User: The target is an acyltransferase from Wallemia mellicola, possibly a single domain of it. Its site combines a helical surface with neighboring strands and loops.

Target: MSLSYAEYHDERQLSDIMDLIDSELSEPYINMTYRYFLHTWPQLTFLAYDHTKAVGVVVCKQERHKSGLMRGYIAMLSVRSEYRKKGIATKLVRMAIDEMISTGAEEIILETEVDNNTSIAFYKRLGFMREKRLYRFYMNGKDAYRLCLPVSPNEDAYT

Starting minibinder: RRERQYYLFMDSDGDVSLYRVDDDGRLRPVPIDDDETRRLRKLARRHPRPPPVLVLPIPYRER

Here is the predicted structure of the unmutated complex.
Amino acid sequence: MSLSYAEYHDERQLSDIMDLIDSELSEPYINMTYRYFLHTWPQLTFLAYDHTKAVGVVVCKQERHKSGLMRGYIAMLSVRSEYRKKGIATKLVRMAIDEMISTGAEEIILETEVDNNTSIAFYKRLGFMREKRLYRFYMNGKDAYRLCLPVSPNEDAYT
Amino acid sequence: RRERQYYLFMDSDGDVSLYRVDDDGRLRPVPIDDDETRRLRKLARRHPRPPPVLVLPIPYRER
Repeated sequence: MSLSYAEYHDERQLSDIMDLIDSELSEPYINMTYRYFLHTWPQLTFLAYDHTKAVGVVVCKQERHKSGLMRGYIAMLSVRSEYRKKGIATKLVRMAIDEMISTGAEEIILETEVDNNTSIAFYKRLGFMREKRLYRFYMNGKDAYRLCLPVSPNEDAYT
Repeated sequence: RRERQYYLFMDSDGDVSLYRVDDDGRLRPVPIDDDETRRLRKLARRHPRPPPVLVLPIPYRER
């Protein structure tokens, strides 16, 4: 096994990303959902490879929130089941967080099902905190937690 | 002759944006003013808001 990581930069990678994400969903996203993220924020999508095989992906966006804060958002994360528990998801999310911070993110958020204890524990280990509960957020009627990683500009970002 | 395809997106905070699909298959943002934004948000809010984003194909005319 020879893991490597790269930014999304080629539309031919779209089908690999869709395959990685759709297999984890009870209701697959439509093609335009992927294009929205990948066209607008290609630099915020990272893939993990085993040689030439795509085995993991994280898809994000970043834009200024109405509160005035620059907000990063982790939209999608998937690692093939046979490649789990090898630190791939951690590396992908760390790469995304680092890029969002480097472009000025002041907080990073995501949503996860309230019953998904594995996901909640994973993000808590990365420094995310539960911010709020979103009522009937998912199509199946389940609530979500919004998890938040607050970010302070480092001391090198002087006024 | 061919009608352009338009898509309305609404994020998890309820903010909307409008895009068209160009001949090359790429999404291009369509500028919308505050009145049109309020109208399109009202339209989008009639739908369930699935994460990570609501995607709604809509008929639209830019002129």

What does the site offer?

Expert: Target Met32, Tyr36 and Phe37 form a hydrophobic patch, Phe137 and Tyr138 offer aromatic loop surface, and Lys61, Arg71 and Arg146 supply positive charge. All structures and outcomes here are computed predictions, with none measured experimentally.

User: Each round modifies the baseline, the best binder so far. What do p.Tyr7His and p.Ser17Ala do?

Expert: Both sit on strands: Tyr7 rests against target Met32, and Ser17 grazes target Tyr36. The variant is predicted to bind more weakly. His7 keeps its partner and Ala17 has none. Smaller, more polar histidine may suit methionine less well.

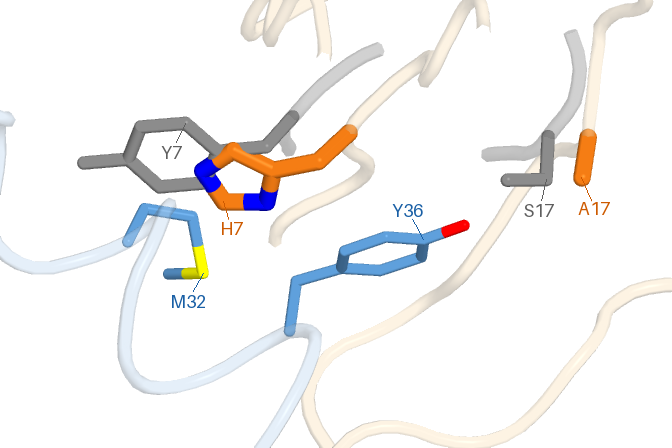
Replacements p.Tyr7His and p.Ser17Ala beside target Met32 and Tyr36, with old side chains gray, new ones orange and target residues blue. Dashes in these pictures mark polar contacts in a single prediction; the description keeps to bonds found in a majority of the models.

User: What about p.Val21Ala and p.Pro51Ala?

Expert: Strand residue Val21 skims target Met32, while loop residue Pro51 meets target Phe137 and Tyr138. Predicted binding is essentially unchanged, so the baseline stays. Ala51 retains target Tyr138 and adds a backbone hydrogen bond to target Tyr29, perhaps offsetting lost contacts.

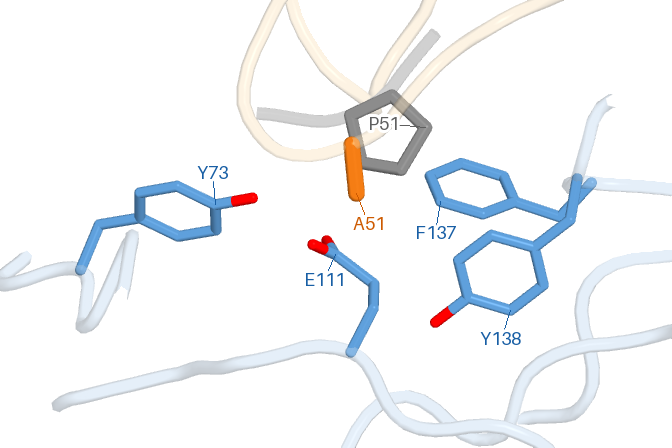
Replacement p.Pro51Ala near target Phe137 and Tyr138.

User: And p.Tyr7Phe with p.Pro59Asp?

Expert: Tyr7 touches target Met32; loop residue Pro59 has no steady partner. The pair is predicted to strengthen binding and enters the baseline. Contacts stay the same, leaving the gain unexplained, though less polar phenylalanine may suit methionine.

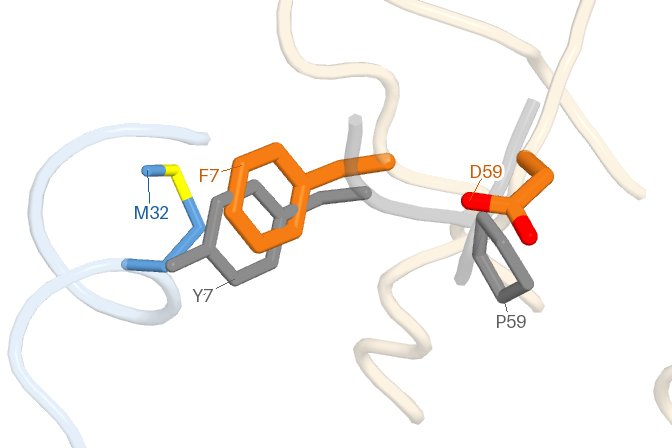
Replacements p.Tyr7Phe and p.Pro59Asp, with target Met32.

User: How do p.Phe7Met and p.Tyr19Val fare?

Expert: Phe7 contacts target Met32, and strand residue Tyr19 leans on target Tyr36. This is a poorer predicted binder. Met7 keeps its contact, but Val19 falls short of the target. Losing either ring could be responsible.

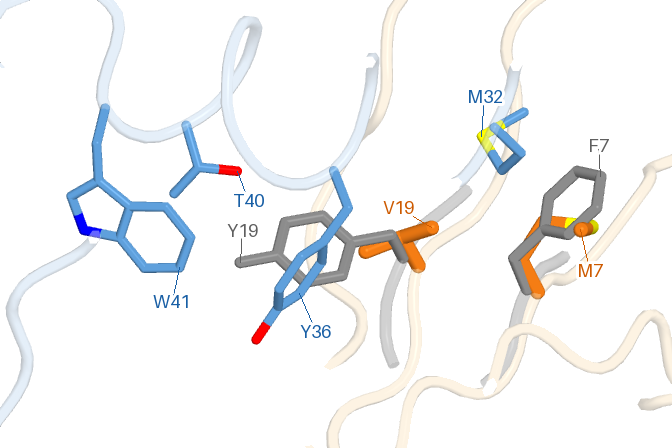
Replacements p.Phe7Met and p.Tyr19Val near target Met32 and Tyr36.

User: What happens with p.Phe9Leu and p.Pro51Ile?

Expert: Strand residue Phe9 spans target Met32 and Tyr36; Pro51 meets target Phe137 and Tyr138. The pair is predicted to destabilize the complex. The binder shifts, Leu9 keeps only target Tyr36, and Ile51 moves to target Tyr29. Altered packing at either patch may unseat it.

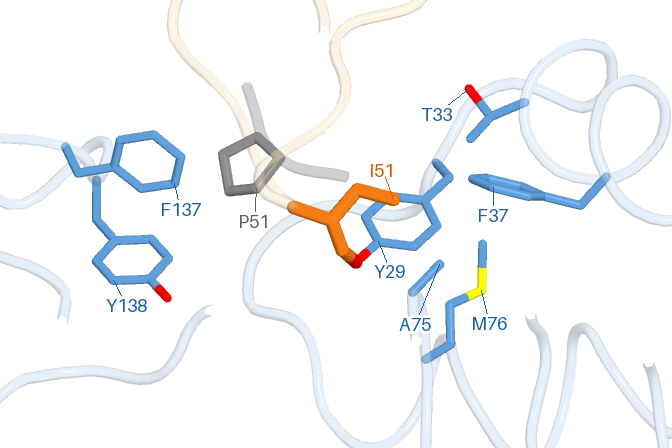
Replacement p.Pro51Ile among target Tyr29, Phe137 and Tyr138.

User: And p.Phe7Trp with p.Ser12Phe?

Expert: Phe7 touches target Met32, while loop residue Ser12 contacts target Phe137 and hydrogen-bonds to target Glu111. The variant is predicted to bind far more tightly and becomes the baseline. Trp7 keeps its partner, Phe12 lies against target Leu134 and Phe137, and binder Glu3 gains a salt bridge to target Arg35. Larger rings probably bury more hydrophobic surface, though neither replacement is isolated.

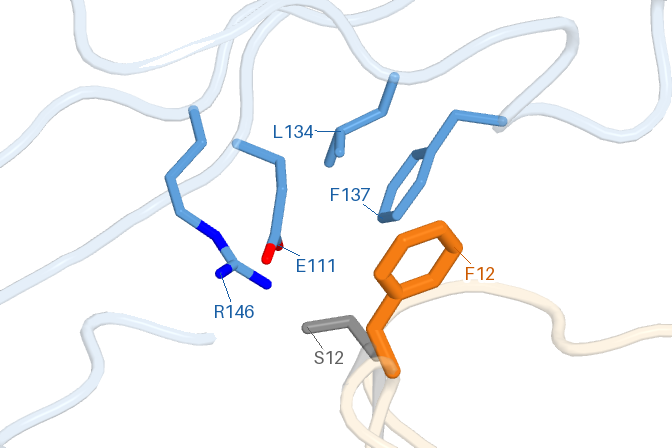
Replacement p.Ser12Phe near target Glu111, Leu134 and Phe137.

User: What do p.Phe9Val and p.Leu27Ser do?

Expert: Phe9 and strand residue Leu27 both cover target Met32 and Tyr36, with Leu27 also reaching target Arg35. The pair is predicted to weaken binding greatly. In a shifted arrangement, Val9 retains only target Tyr36 and Ser27 hydrogen-bonds to target Thr40, probably poor compensation for the lost hydrophobic cover.

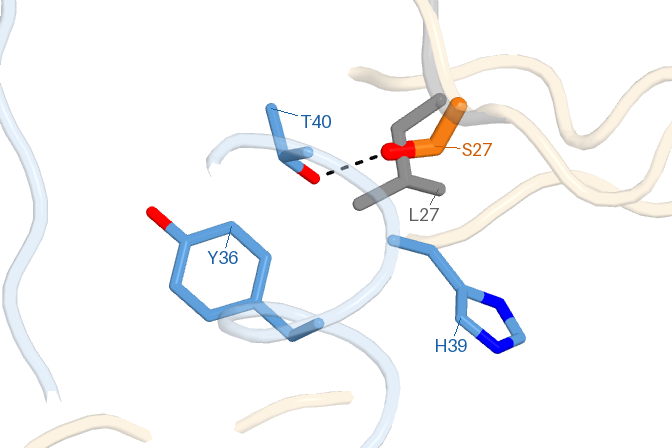
Replacement p.Leu27Ser near target Tyr36, His39 and Thr40, with the old binder superimposed on the new pose.

User: What about p.Phe9Asn and p.Phe12His?

Expert: Phe9 covers target Met32 and Tyr36; Phe12 covers target Leu134 and Phe137. This is a much poorer predicted binder. It cannot be placed reliably, plausibly because both hydrophobic patches receive polar partners.

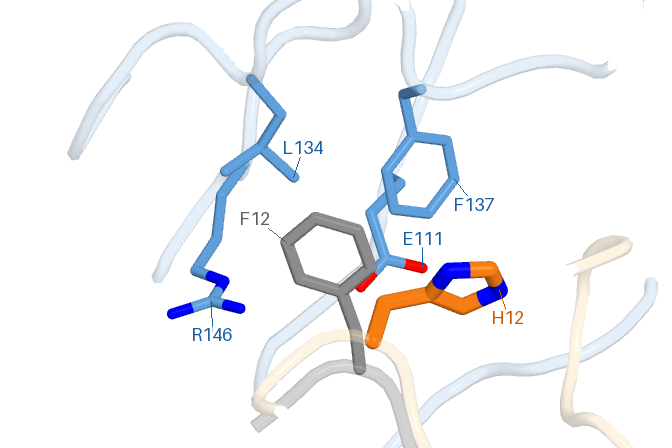
Replacement p.Phe12His near target Leu134 and Phe137.

User: And p.Trp7Tyr with p.Val55Asn?

Expert: Trp7 touches target Met32, and strand residue Val55 nestles among target Ile30, Met32 and Thr33. The pair is predicted to destabilize the complex severely. New contacts are uncertain, but burying an amide could be costly, as could shrinking the ring.

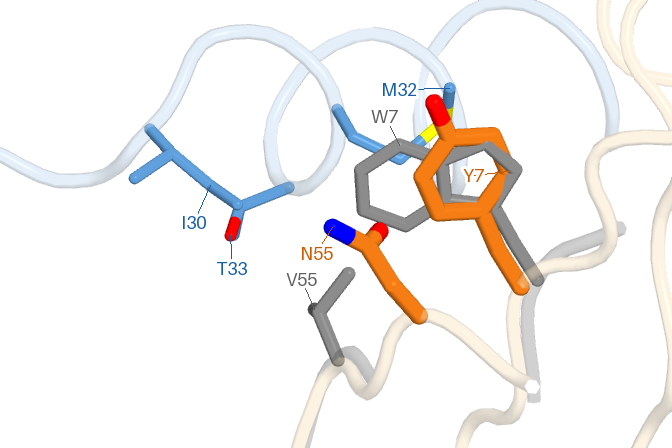
Replacements p.Val55Asn and p.Trp7Tyr, overlaid on the earlier pose, near target Ile30, Met32 and Thr33.

User: How do p.Ser17Ile and p.Pro52Lys fare?

Expert: Ser17 grazes target Tyr36, while loop residue Pro52 sits among target Tyr29, Thr33, Phe37, Tyr73 and Ala75. The variant is predicted to bind far more weakly. No dependable arrangement emerges. Long, charged lysine probably fits this largely aromatic pocket badly, although Ile17 may contribute.

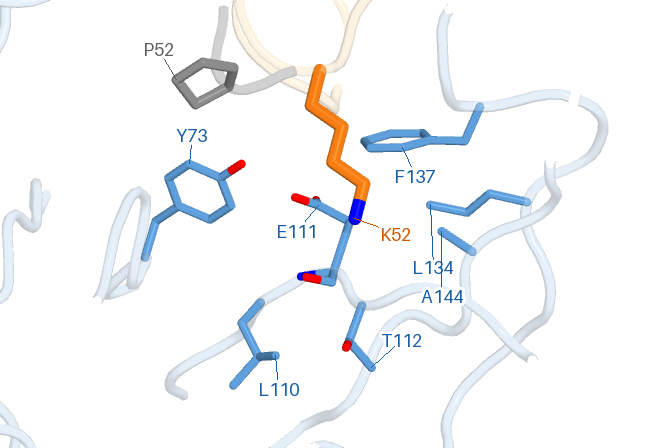
Replacement p.Pro52Lys, overlaid on the earlier pose, near target Tyr73, Glu111 and Phe137.

User: What about p.Asp15Glu and p.Tyr19Phe?

Expert: Strand residue Asp15 brushes target His65 and Lys66; Tyr19 leans on target Tyr36. Predicted binding stays about level, and neither replacement is kept. Glu15 skims target Lys66 and Phe19 preserves the ring contact, suggesting the hydroxyl matters little.

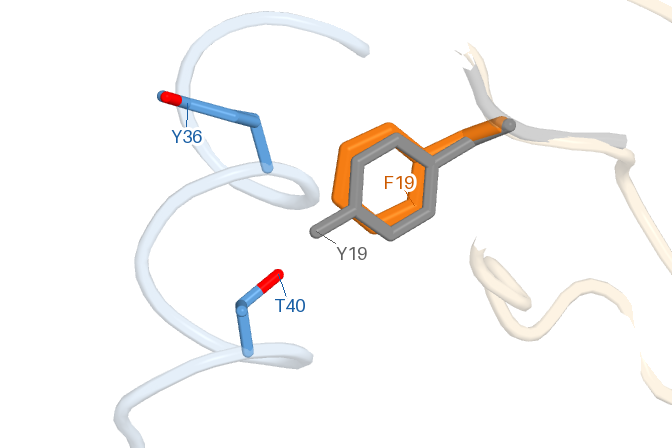
Replacement p.Tyr19Phe near target Tyr36 and Thr40.

User: And p.Asp11Gln with p.Pro51Gln?

Expert: Strand residue Asp11 forms a salt bridge with target Lys61, close to like-charged target Glu63. Pro51 meets target Phe137 and Tyr138. The result is a far poorer predicted binder. Its placement is uncertain; losing the charge pair or proline's rigidity may outweigh any relief from repulsion.

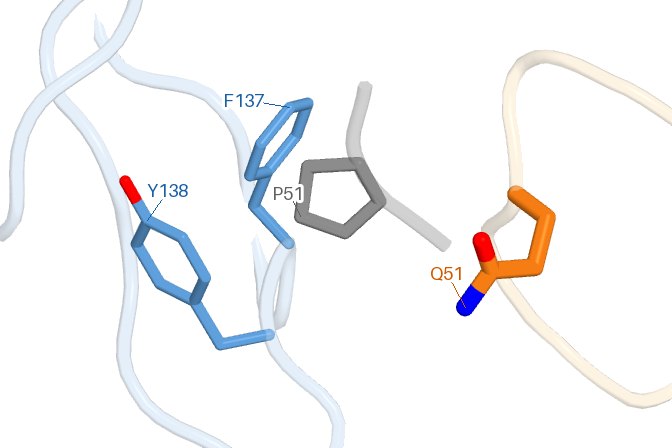
Replacement p.Pro51Gln, overlaid on the earlier pose, near target Phe137 and Tyr138.

User: What do p.Glu3Gln and p.Leu27Ile do?

Expert: Loop residue Glu3 pairs with target Arg35, and Leu27 covers target Met32, Arg35 and Tyr36. The replacements are predicted to weaken binding sharply. Gln3 disengages, while Ile27 trades target Tyr36 for His39. The missing salt bridge or branching nearer the backbone could be responsible.

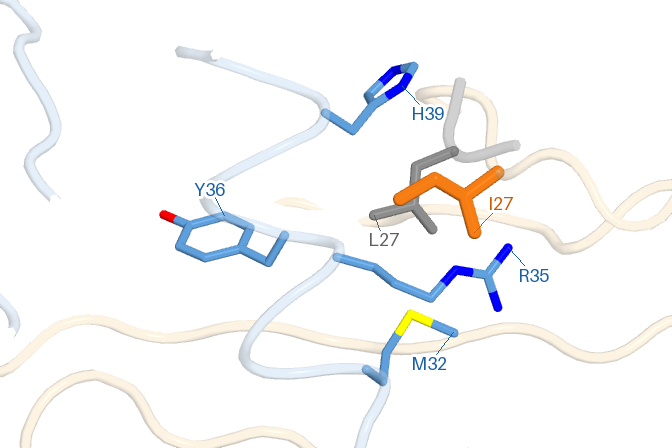
Replacement p.Leu27Ile among target Met32, Arg35, Tyr36 and His39.

User: What about p.Trp7Met and p.Val55Leu?

Expert: Both original residues touch target Met32, with Val55 also against target Ile30 and Thr33. The pair is predicted to destabilize the complex greatly. The binder finds no reliable position. Leucine may crowd a valine-sized space, and methionine lacks tryptophan's broad face.

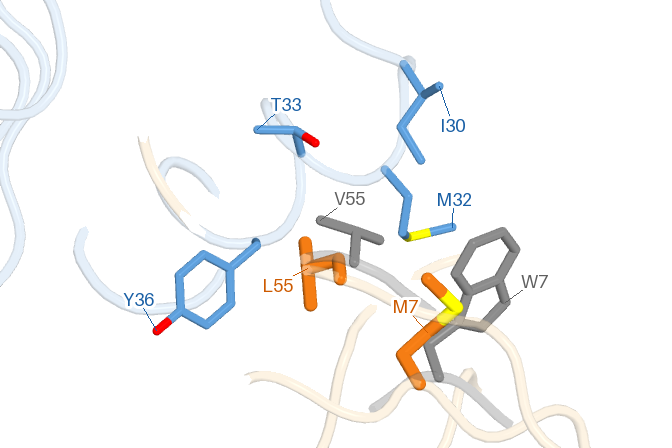
Replacements p.Val55Leu and p.Trp7Met near target Ile30, Met32 and Thr33.

User: And p.Phe12Leu with p.Val53Trp?

Expert: Phe12 contacts target Leu134 and Phe137; loop residue Val53 contacts target Tyr36 and Phe37. This variant is predicted to bind much more weakly. Leu12 meets target Glu111 and Phe137. Trp53 enters the pocket occupied by binder Pro52, which loses target Tyr29 and Thr33, so the bulky ring may gain contacts at its neighbor's expense.

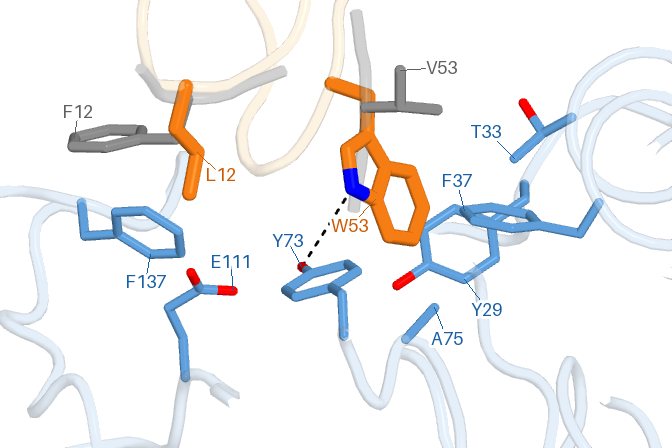
Replacements p.Val53Trp and p.Phe12Leu near target Tyr29, Phe37, Tyr73 and Phe137.

User: How do p.Tyr19Phe and p.Leu27Val fare?

Expert: Both original residues touch target Tyr36, with Leu27 also covering target Met32 and Arg35. This is a much poorer predicted binder. Phe19 adds target His39, Val27 trades target Tyr36 for His39, and binder Glu3 loses its salt bridge. Since Phe19 is tolerated in an earlier round, short, branched valine is the likelier cause.

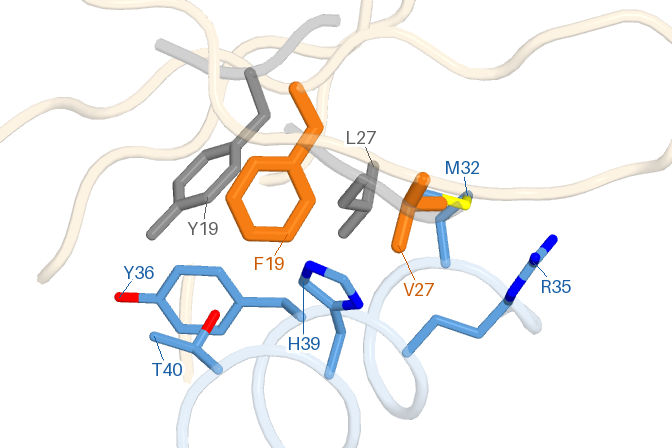
Replacements p.Leu27Val and p.Tyr19Phe near target Met32, Tyr36 and His39.

User: What about p.Asp15Gly and p.Tyr19His?

Expert: Asp15 brushes target His65 and Lys66; Tyr19 leans on target Tyr36. The pair is predicted to stabilize the complex and joins the baseline. Gly15 has no steady partner and His19 only grazes target Tyr36 and Thr40, but binder Arg26 and Leu27 settle against target His39. The benefit may therefore be indirect.

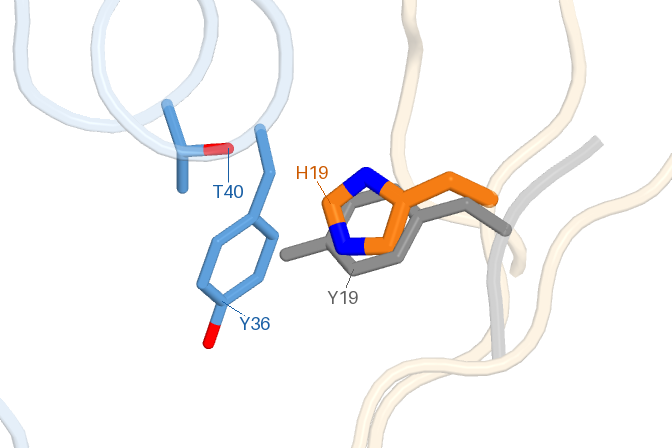
Replacement p.Tyr19His near target Tyr36 and Thr40.

User: And p.Phe9Met with p.His19Asp?

Expert: Phe9 spans target Met32 and Tyr36; His19 grazes target Tyr36 and Thr40. The pair is predicted to weaken binding greatly. Met9 keeps both partners, Asp19 disengages, and binder Arg26 and Leu27 lose interactions with target His39. Either the lost rings or the added charge could disturb this surface.

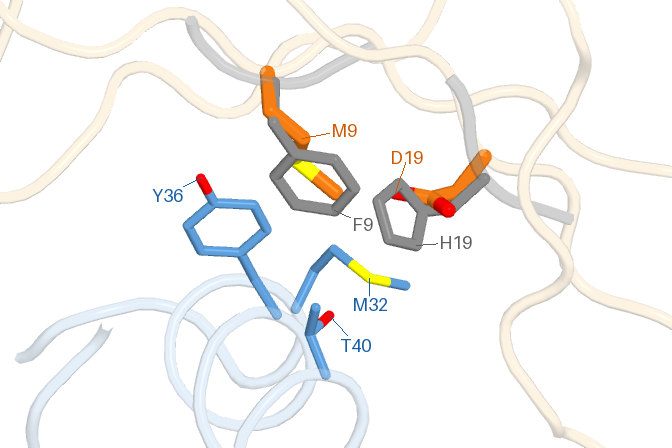
Replacements p.Phe9Met and p.His19Asp near target Met32, Tyr36 and Thr40.

User: Which design is best overall?

Expert: The one carrying p.Tyr7Trp, p.Ser12Phe, p.Asp15Gly, p.Tyr19His and p.Pro59Asp, which is predicted to bind far more tightly than the starting binder.

Its sequence: RRERQYWLFMDFDGGVSLHRVDDDGRLRPVPIDDDETRRLRKLARRHPRPPPVLVLPIDYRER

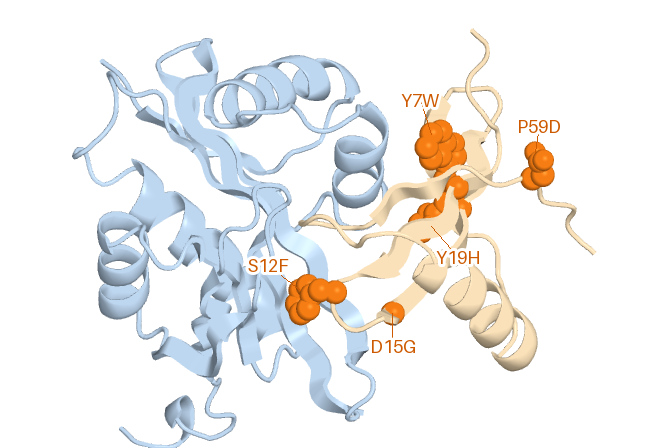
The whole final complex, with the target pale blue, the binder pale orange and side chains differing from the start as orange spheres.

User: What does this target want from a binder?

Expert: The predictions favor broad aromatic side chains: Trp7 on target Met32, Phe9 across target Met32 and Tyr36, and Phe12 on target Phe137. They also favor closely fitted nonpolar residues: Leu27 along the target helix, Pro51 against its aromatic loop, Pro52 in its pocket, and compact Val53 and Val55 nearby.

Acidic binder residues complete the modelled interface, with Glu3 pairing with target Arg35, Asp11 with target Lys61, and Asp13 with target Arg71 and Arg146. Binder position 19 accommodates tyrosine, phenylalanine or histidine, with histidine favored alongside Gly15.

The predictions discourage removing rings at binder positions 7, 9, 12 or 19, placing polar groups on hydrophobic patches, neutralizing salt bridges, exchanging Leu27 for isoleucine or valine, and enlarging Val53 or Val55. Because every round pairs two replacements, these preferences for individual positions remain inferences.